# Mutating a helical minibinder against RadC

The target was the DNA repair protein RadC from Betaproteobacteria, or possibly one domain of it. The binding site was a largely hydrophobic helical surface with charged and polar edges. Every structure and every statement about binding here came from computation, not from experiment.

Target sequence: MSRDPIVAQALSLLACQVREADALASPEAARDFVRLRLADRAHEVFACLFLDVQNRVIDYQELFRGTLTQTSVYPREVLIEALACQASAVIMVHNHPSGCANPSRADELLTHTLKQALALVDVRVLDHLIVTRTTVLSFAERGLL

Starting binder, 88 residues: DRKEELRRSLRFMKRIMAALVIFVKDGRDPEEQAQRLLKIMDKSGLGFLADTLLSMHEDLTKAKSNEEIDRIGAEYMEIVEEIFEKMQ

Computed backbone of the complex, before any changes:
């Protein structure tokens, strides 16, 4: 996986904007950010956007790479990262390299499991986004959350 | 300002303690998970409660049921609440 130096610099500049400018205050900015990070990845990546009480993005972590199953992402690892940055909320994100944005059953089960675990430590799951090169599907918008 | 900072710290400490209860119930490497929580506490200015968390962990590992784990968790929540009240 090689990247154009101009594209790599653009990704770095966007990361700086997110930390400095609260660029993910809108749903459109959040979708653009995750598409830039995940759309061209050759395998599935599961990531979290961690947010404070004002819904500002305070951290972004890629937590798993590879085919997602209901047991691929351990709840304790998500809890530890949420506590480490003192998050109040999370947006879960992953890509489908296939280009099909439809959630799998495994995606739905993972979402349910993580939502239940995070609630026990007062961390809200605001959404789960599935990213392809052309689309971003929201669980919240589809009534799947 | 000081009162609000203490309220935020107490709320965060309670979330750490709730996580410890979850990790002990899960049972996979609970000592390792307790050490990860201690590092988070230290970086967050809660290092002065390190002995309290370790005592809680020790009592939780001796518990014989999930009900006893929950009871011990509630007892330590009260202890930490009292500590923060005295700091006001």

On RadC, helical residues Leu79, Ile80, Leu83, Ala84, Ala117, Leu120 and Val121 formed the nonpolar patch. Arg76 and Glu77 bordered it, as did loop residues Gln86, Ala87 and Asp122. The binder faced it with Phe12, Arg15, Ile22, Phe23 and Asp26 from helix 1, and Arg36, Ile40 and Ser44 from helix 2.

All mutations were in the binder. Each mutant was built from and compared with the current lead, initially the starting design, and its mutations were kept only if it took over.

## Mutant 1

Phe12→Gln, Arg15→Trp and Arg28→Glu together had a strongly negative predicted effect. No reliable complex emerged. Phe12 had rested against target Leu83 and Gln86, while Arg15 had hydrogen-bonded to the backbone of target Ala87 and Val121. Glutamine is less hydrophobic and tryptophan has fewer donors, so either may have mattered. Loop residue Arg28 had only grazed target Arg76.

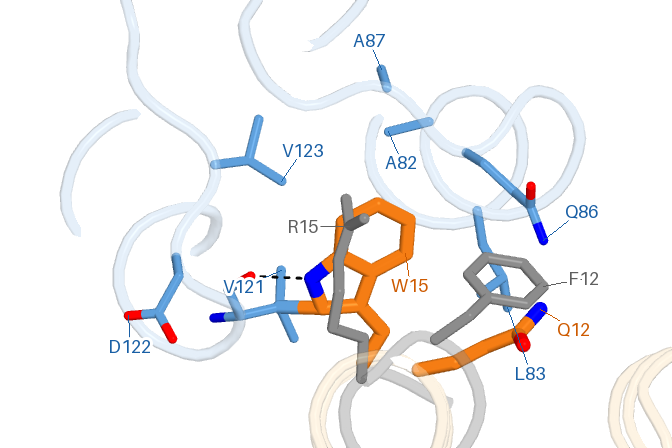
Arg15→Trp and Phe12→Gln near target Leu83, Gln86 and Val121, with old side chains gray, new ones orange and target residues blue. Here and below, any dashes link polar atoms that lie close in one sampled model; the text follows the consensus of the predictions, so the two can differ.

## Mutant 2

Arg15→Asn, Ala18→Gly and Arg28→Leu were expected to hurt. The shorter Asn15 still bonded to the backbone of target Val121 but no longer to Ala87. Gly18, a poor helix former, gave up alanine's light contact with target Leu120 and Val121. Leu28 leaned on target Arg76, which lost its salt bridge to binder Asp26. A new bridge from binder Arg11 to target Asp122 apparently did not compensate.

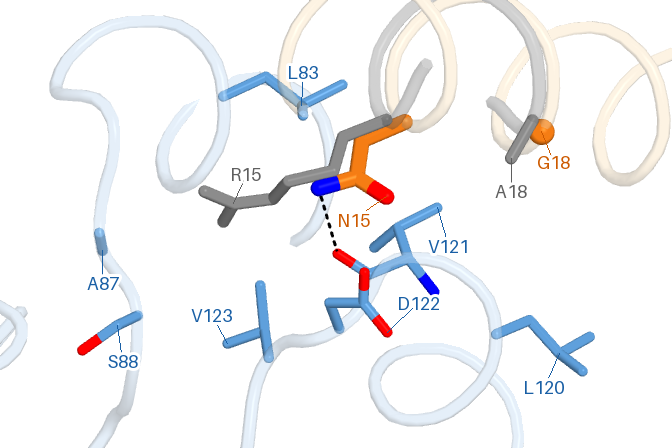
Arg15→Asn and Ala18→Gly near target Ala87, Leu120, Val121 and Asp122.

## Mutant 3

The predicted effect of Phe12→Ile, Leu37→Ile and Ser44→Ala was strongly negative. The binder could not be placed with confidence. Isoleucine may have covered target Leu83 less well than the Phe12 ring, and its β-branching may have suited both helices poorly. Leu37 had lightly touched target Ile80 and Leu83, and Ser44 had hydrogen-bonded to target Gln86.

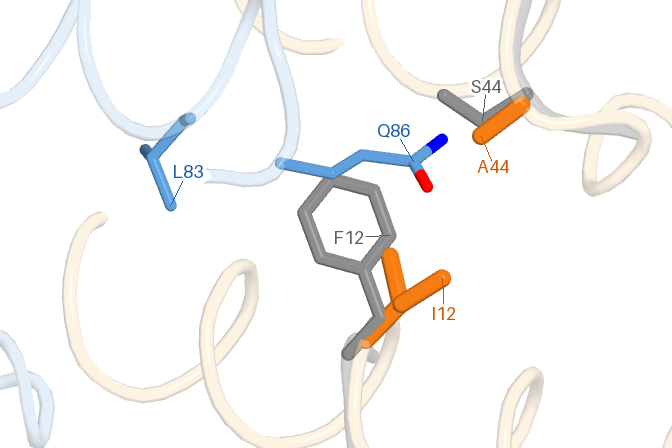
Phe12→Ile and Ser44→Ala beside target Leu83 and Gln86.

## Mutant 4

Arg15→Ile, Arg28→Glu and Ser44→Glu were expected to hurt badly. The binding pose was uncertain. An isoleucine side chain cannot make the hydrogen bonds Arg15 had offered the target backbone, and Glu44 put a longer, charged group where serine had met target Gln86.

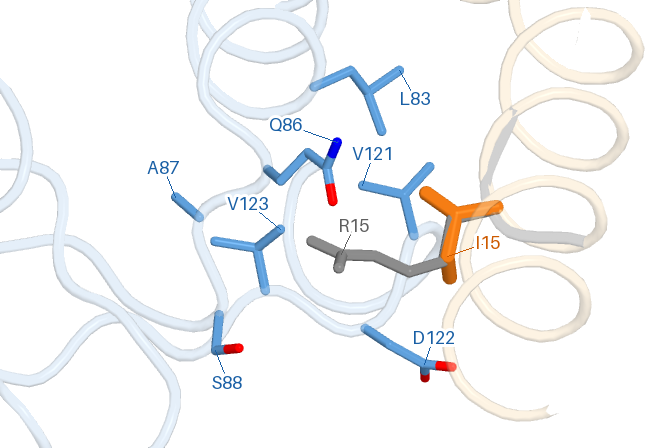
Arg15→Ile, overlaid on the lead's pose, near target Ala87, Val121 and Asp122.

## Mutant 5

With Phe12→Ser, Ala19→Val and Gln33→Ser, the predicted effect was large and negative. Ser12 lost target Leu83 and only brushed Gln86. Val19 pressed against target Leu79 and Leu83, where alanine had made little contact, binder Ile16 reached Leu83, and Ser33 hydrogen-bonded to target Arg76. However, binder Phe23 lost target Leu79 and Arg15 lost Asp122, suggesting that the new contacts displaced established ones.

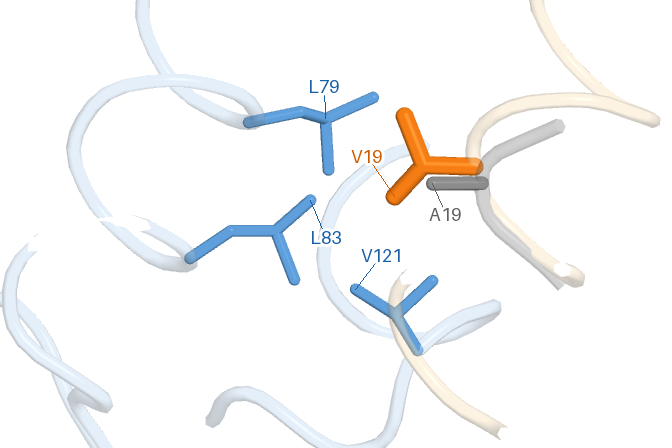
Ala19→Val facing target Leu79, Leu83 and Val121.

## Mutant 6

Phe12→Ser, Ala19→Tyr and Phe23→Glu were expected to hurt considerably. Tyr19 spread over target Leu79, Ile80 and Leu83, but Ser12 again missed Leu83. Glu23 formed a salt bridge with target Arg76 while abandoning Leu79 and Ile80, plausibly a poor trade beside a hydrophobic patch. Binder Arg15 shifted its hydrogen bonding from target Ala87 to Ser88 and the Asp122 backbone.

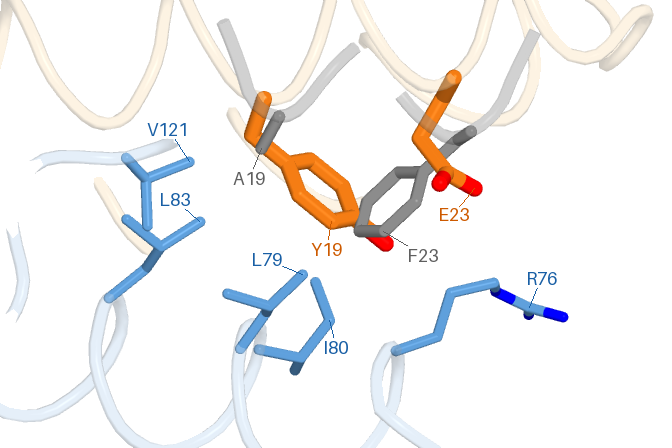
Ala19→Tyr and Phe23→Glu facing target Arg76, Leu79, Ile80 and Leu83.

## Mutant 7

Ala18→Phe, Arg28→Trp and Gln33→Trp produced a sharply negative predicted effect. Phe18 reached target Leu120 and Val121 no better than alanine had. Both tryptophans lay against target Arg76, and Trp33 also covered Glu77 and Ile80. As with Leu28, binder Asp26 lost its salt bridge, so nonpolar bulk may have crowded Arg76 away from its partner.

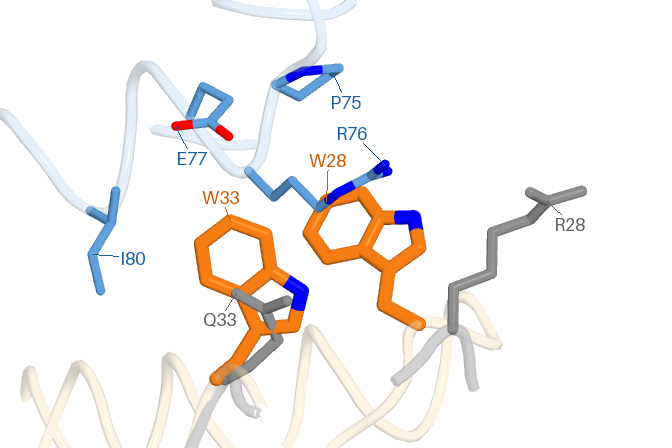
Arg28→Trp and Gln33→Trp around target Arg76, Glu77 and Ile80.

## Mutant 8

Combining Ala19→Leu, Arg28→Glu and Leu37→Ile was expected to hurt greatly. Leu19 contacted target Leu79, Ile80, Leu83 and Val121, and Glu28 formed a salt bridge with target Arg76. Yet Ile37 drifted off the target, binder Phe23 lost Leu79, and binder Ile40 lost Leu83. The larger residue at 19 may have wedged its neighbors away from the patch.

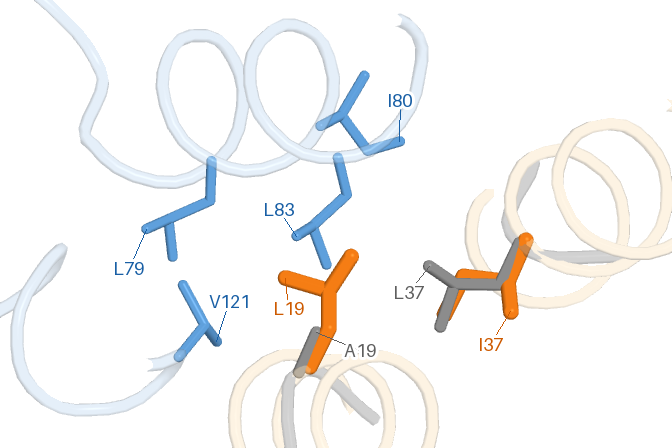
Ala19→Leu and Leu37→Ile near target Leu79, Ile80, Leu83 and Val121.

## Mutant 9

For Arg15→Phe, Arg28→Trp and Arg36→Ile, the predicted effect was heavily negative. No dependable binding mode was found. Phenylalanine could not reproduce Arg15's hydrogen bonds, and isoleucine could not replace Arg36's salt bridge with target Glu77, so both polar edges of the site probably lost an anchor.

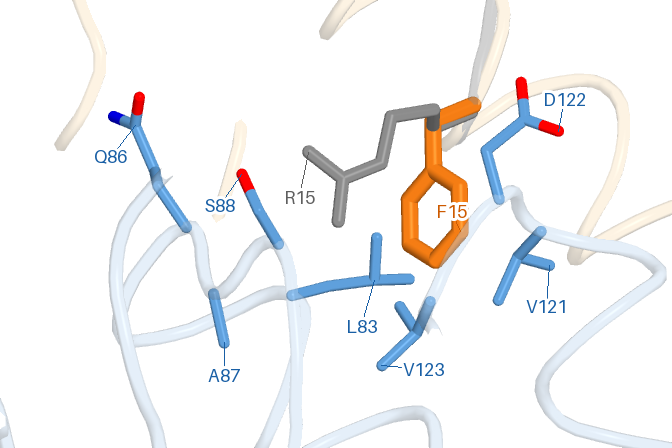
Arg15→Phe, overlaid on the lead's pose, near target Ala87, Val121 and Asp122.

## Mutant 10

Ala19→Gln, Asp26→Gly and Ile40→Val were expected to hurt severely. The complex was too uncertain to read. Gln19 brought a polar amide toward target Leu83 and Val121, Gly26 removed the charge that had paired with target Arg76, and Val40 shortened a side chain spanning target Ile80, Leu83 and Ala84. Any of these could have contributed.

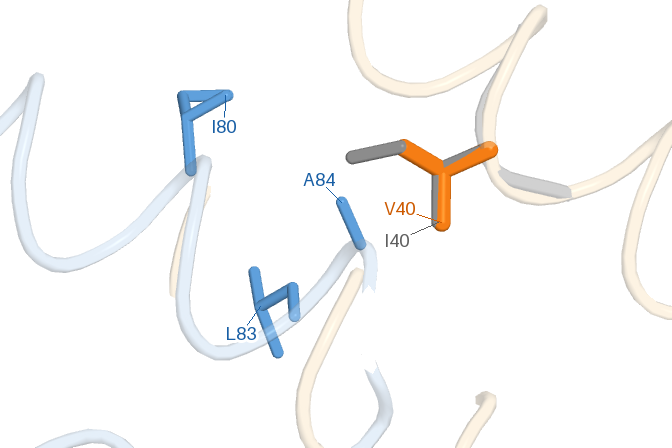
Ile40→Val, overlaid on the lead's pose, beside target Ile80, Leu83 and Ala84.

## Mutant 11

A large negative effect was predicted for Phe12→Met, Ala18→Tyr and Phe23→Glu. The binder had no convincing placement. Both phenylalanines that had covered the hydrophobic patch were gone, one replaced by a flexible chain and the other by a charge. Tyr18 added bulk where alanine had skimmed target Leu120 and Val121.

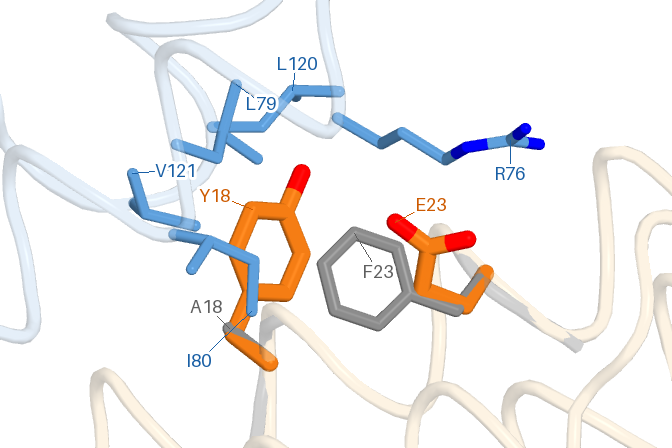
Phe23→Glu and Ala18→Tyr, overlaid on the lead's pose, near target Leu79, Ile80 and Leu120.

## Mutant 12

Asp1→Ser, Ser9→Lys and Ser44→Ala were expected to help, and this mutant became the current lead. Positions 1 and 9 made no lasting contact with RadC before or after, and Ala44 exchanged the hydrogen bond to target Gln86 for a faint touch. That bond was therefore dispensable here. The contacts did not explain the gain, although lysine and alanine both favor helices more than serine does.

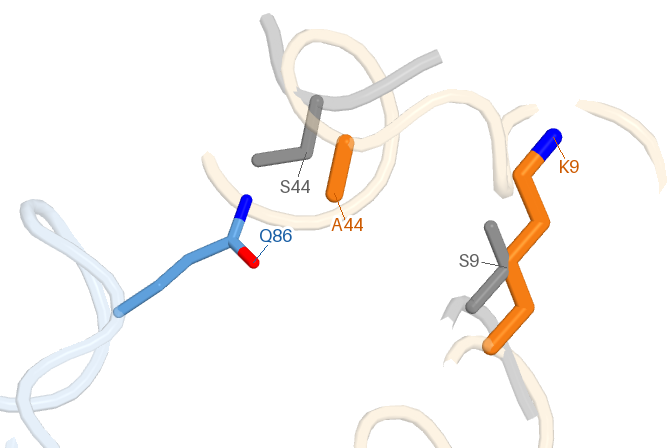
Ser44→Ala and Ser9→Lys, with target Gln86.

## Mutant 13

Leu10→Lys, Arg28→Asn and Thr61→Val had a positive predicted effect, and all three were carried into the current lead. Position 10 in helix 1 and position 61 in helix 3 stayed clear of RadC. In the previous lead, Arg28 had held a positive charge close to target Arg76, whereas neutral Asn28 settled against it. Relieving that repulsion without adding bulk was a plausible cause, though the mutation was not tested alone.

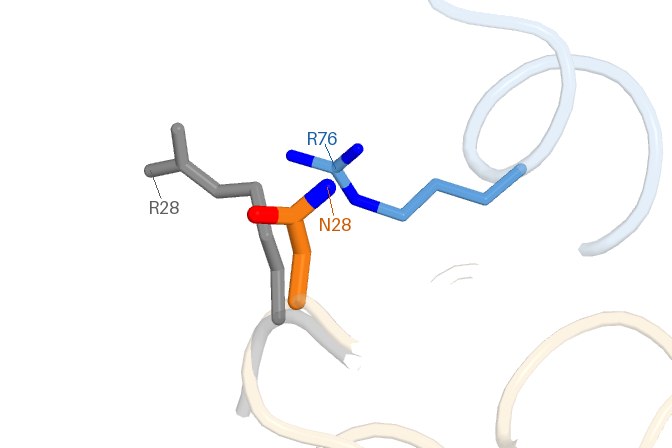
Arg28→Asn beside target Arg76.

## Mutant 14

Ile22→Leu, Phe23→Met and Arg36→Ala were expected to hurt substantially. Leu22 kept target Leu79 but lost Leu120, and Met23 kept target Arg76 and Ile80 but lost Leu79. Ala36 forfeited the salt bridge to target Glu77 and scarcely reached Ile80, while binder Ile16 came away from target Leu83. Side-chain shape seemed to matter as well as hydrophobicity.

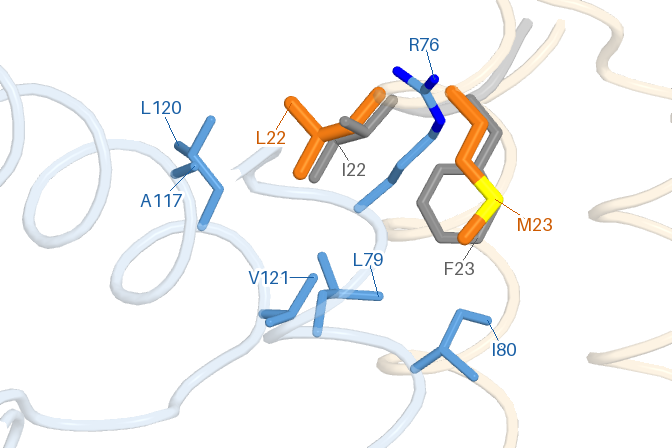
Ile22→Leu and Phe23→Met facing target Arg76, Leu79, Ile80 and Leu120.

## Mutant 15

The effect predicted for Ala19→Leu, Phe23→Tyr and Ala44→Thr was strongly negative. No trustworthy pose resulted. Leu19 may again have crowded the patch, and Tyr23 added a hydroxyl to a ring that had lain against target Arg76, Leu79 and Ile80. Thr44 introduced β-branching into helix 2 near target Gln86.

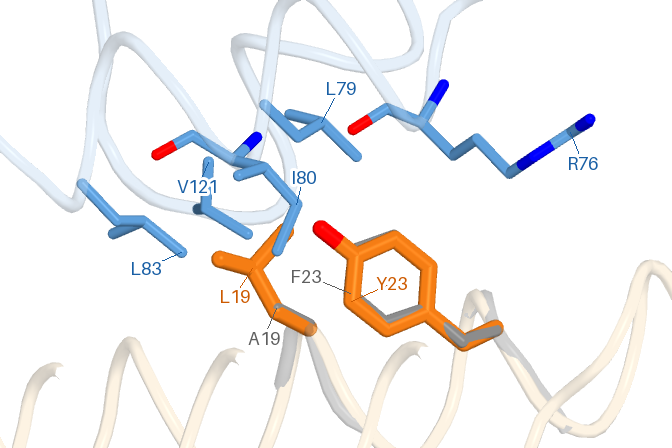
Phe23→Tyr and Ala19→Leu, overlaid on the lead's pose, near target Leu79, Ile80 and Leu83.

## Mutant 16

Ala18→Pro, Phe23→Val and Ile40→Val were expected to hurt a great deal. The binder's position was unresolved. Proline probably disrupted helix 1, since it lacks a backbone NH, and both valines offered less surface than the residues that had covered target Ile80.

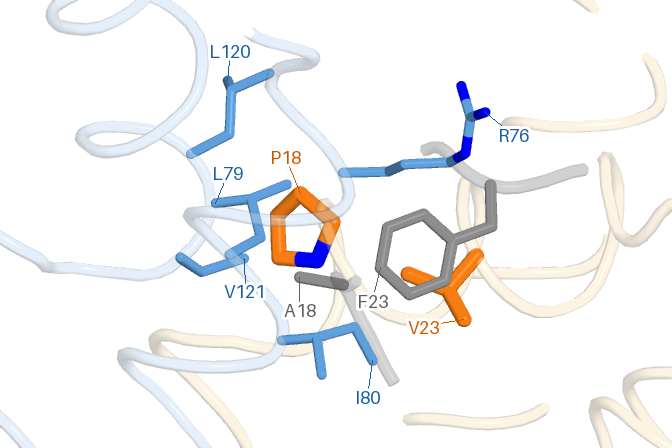
Phe23→Val and Ala18→Pro, overlaid on the lead's pose, near target Leu79, Ile80 and Leu120.

## Mutant 17

Asp26→Pro, Arg36→Lys and Ile40→Val gave a strongly negative predicted effect. Pro26 left the interface, ending the salt bridge to target Arg76. Lys36 still lay against target Ile80 but, despite its charge, did not pair with Glu77. Val40 retained target Leu83 and Ala84 but fell short of Ile80.

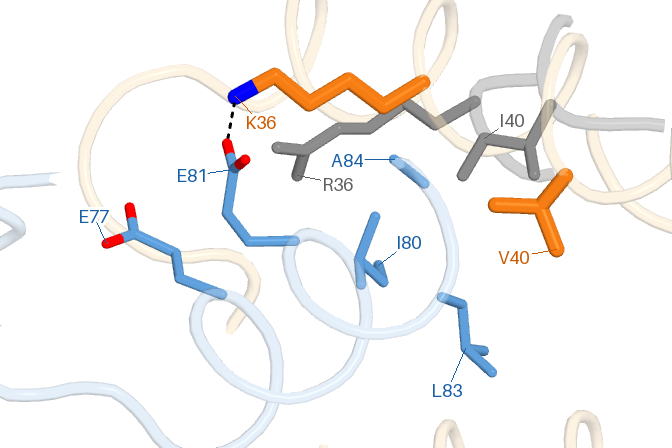
Ile40→Val and Arg36→Lys near target Glu77, Ile80, Leu83 and Ala84.

## The final design and what RadC wanted

Mutant 13 was the best design overall, with a confidently modelled interface and better predicted binding than the start. It carried Asp1→Ser, Ser9→Lys, Leu10→Lys, Arg28→Asn, Ser44→Ala and Thr61→Val.

Final sequence: SRKEELRRKKRFMKRIMAALVIFVKDGNDPEEQAQRLLKIMDKAGLGFLADTLLSMHEDLVKAKSNEEIDRIGAEYMEIVEEIFEKMQ

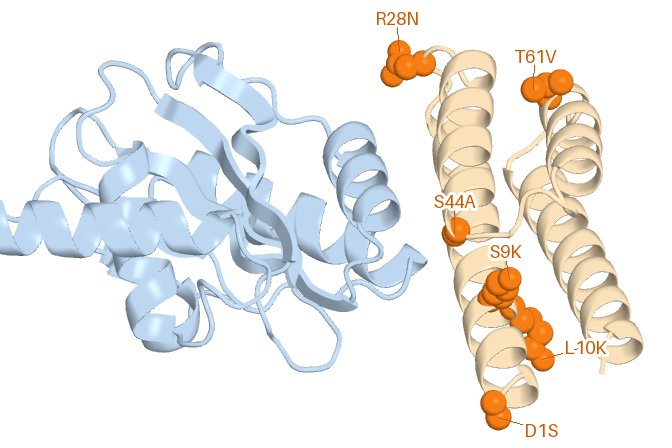
The final complex, with the target pale blue, the binder pale orange and side chains that differ from the start as orange spheres.

Because mutations always came in groups, the preferences at individual positions were inferred. The predictions favored a closely fitted hydrophobic center: binder Phe12 and Ile16 on target Leu83, Ile22 on Leu79 and Leu120, Phe23 on Leu79 and Ile80, Leu37 on Ile80, and Ile40 across Ile80, Leu83 and Ala84.

At the edges, they favored binder Asp26 paired with target Arg76, binder Arg36 paired with target Glu77, and compact, neutral Asn28 beside Arg76. Binder Arg15 was best retained, though in the final model it rested against target Asp122 without its earlier backbone hydrogen bonds. Alanine sufficed at binder position 44.

The predictions disfavored mutants that replaced either interface phenylalanine, shortened Ile40, altered the small Ala18 or Ala19, put proline in helix 1, or placed nonpolar bulk beside target Arg76. New contacts did not pay off when they came at the expense of the existing packing and salt bridges.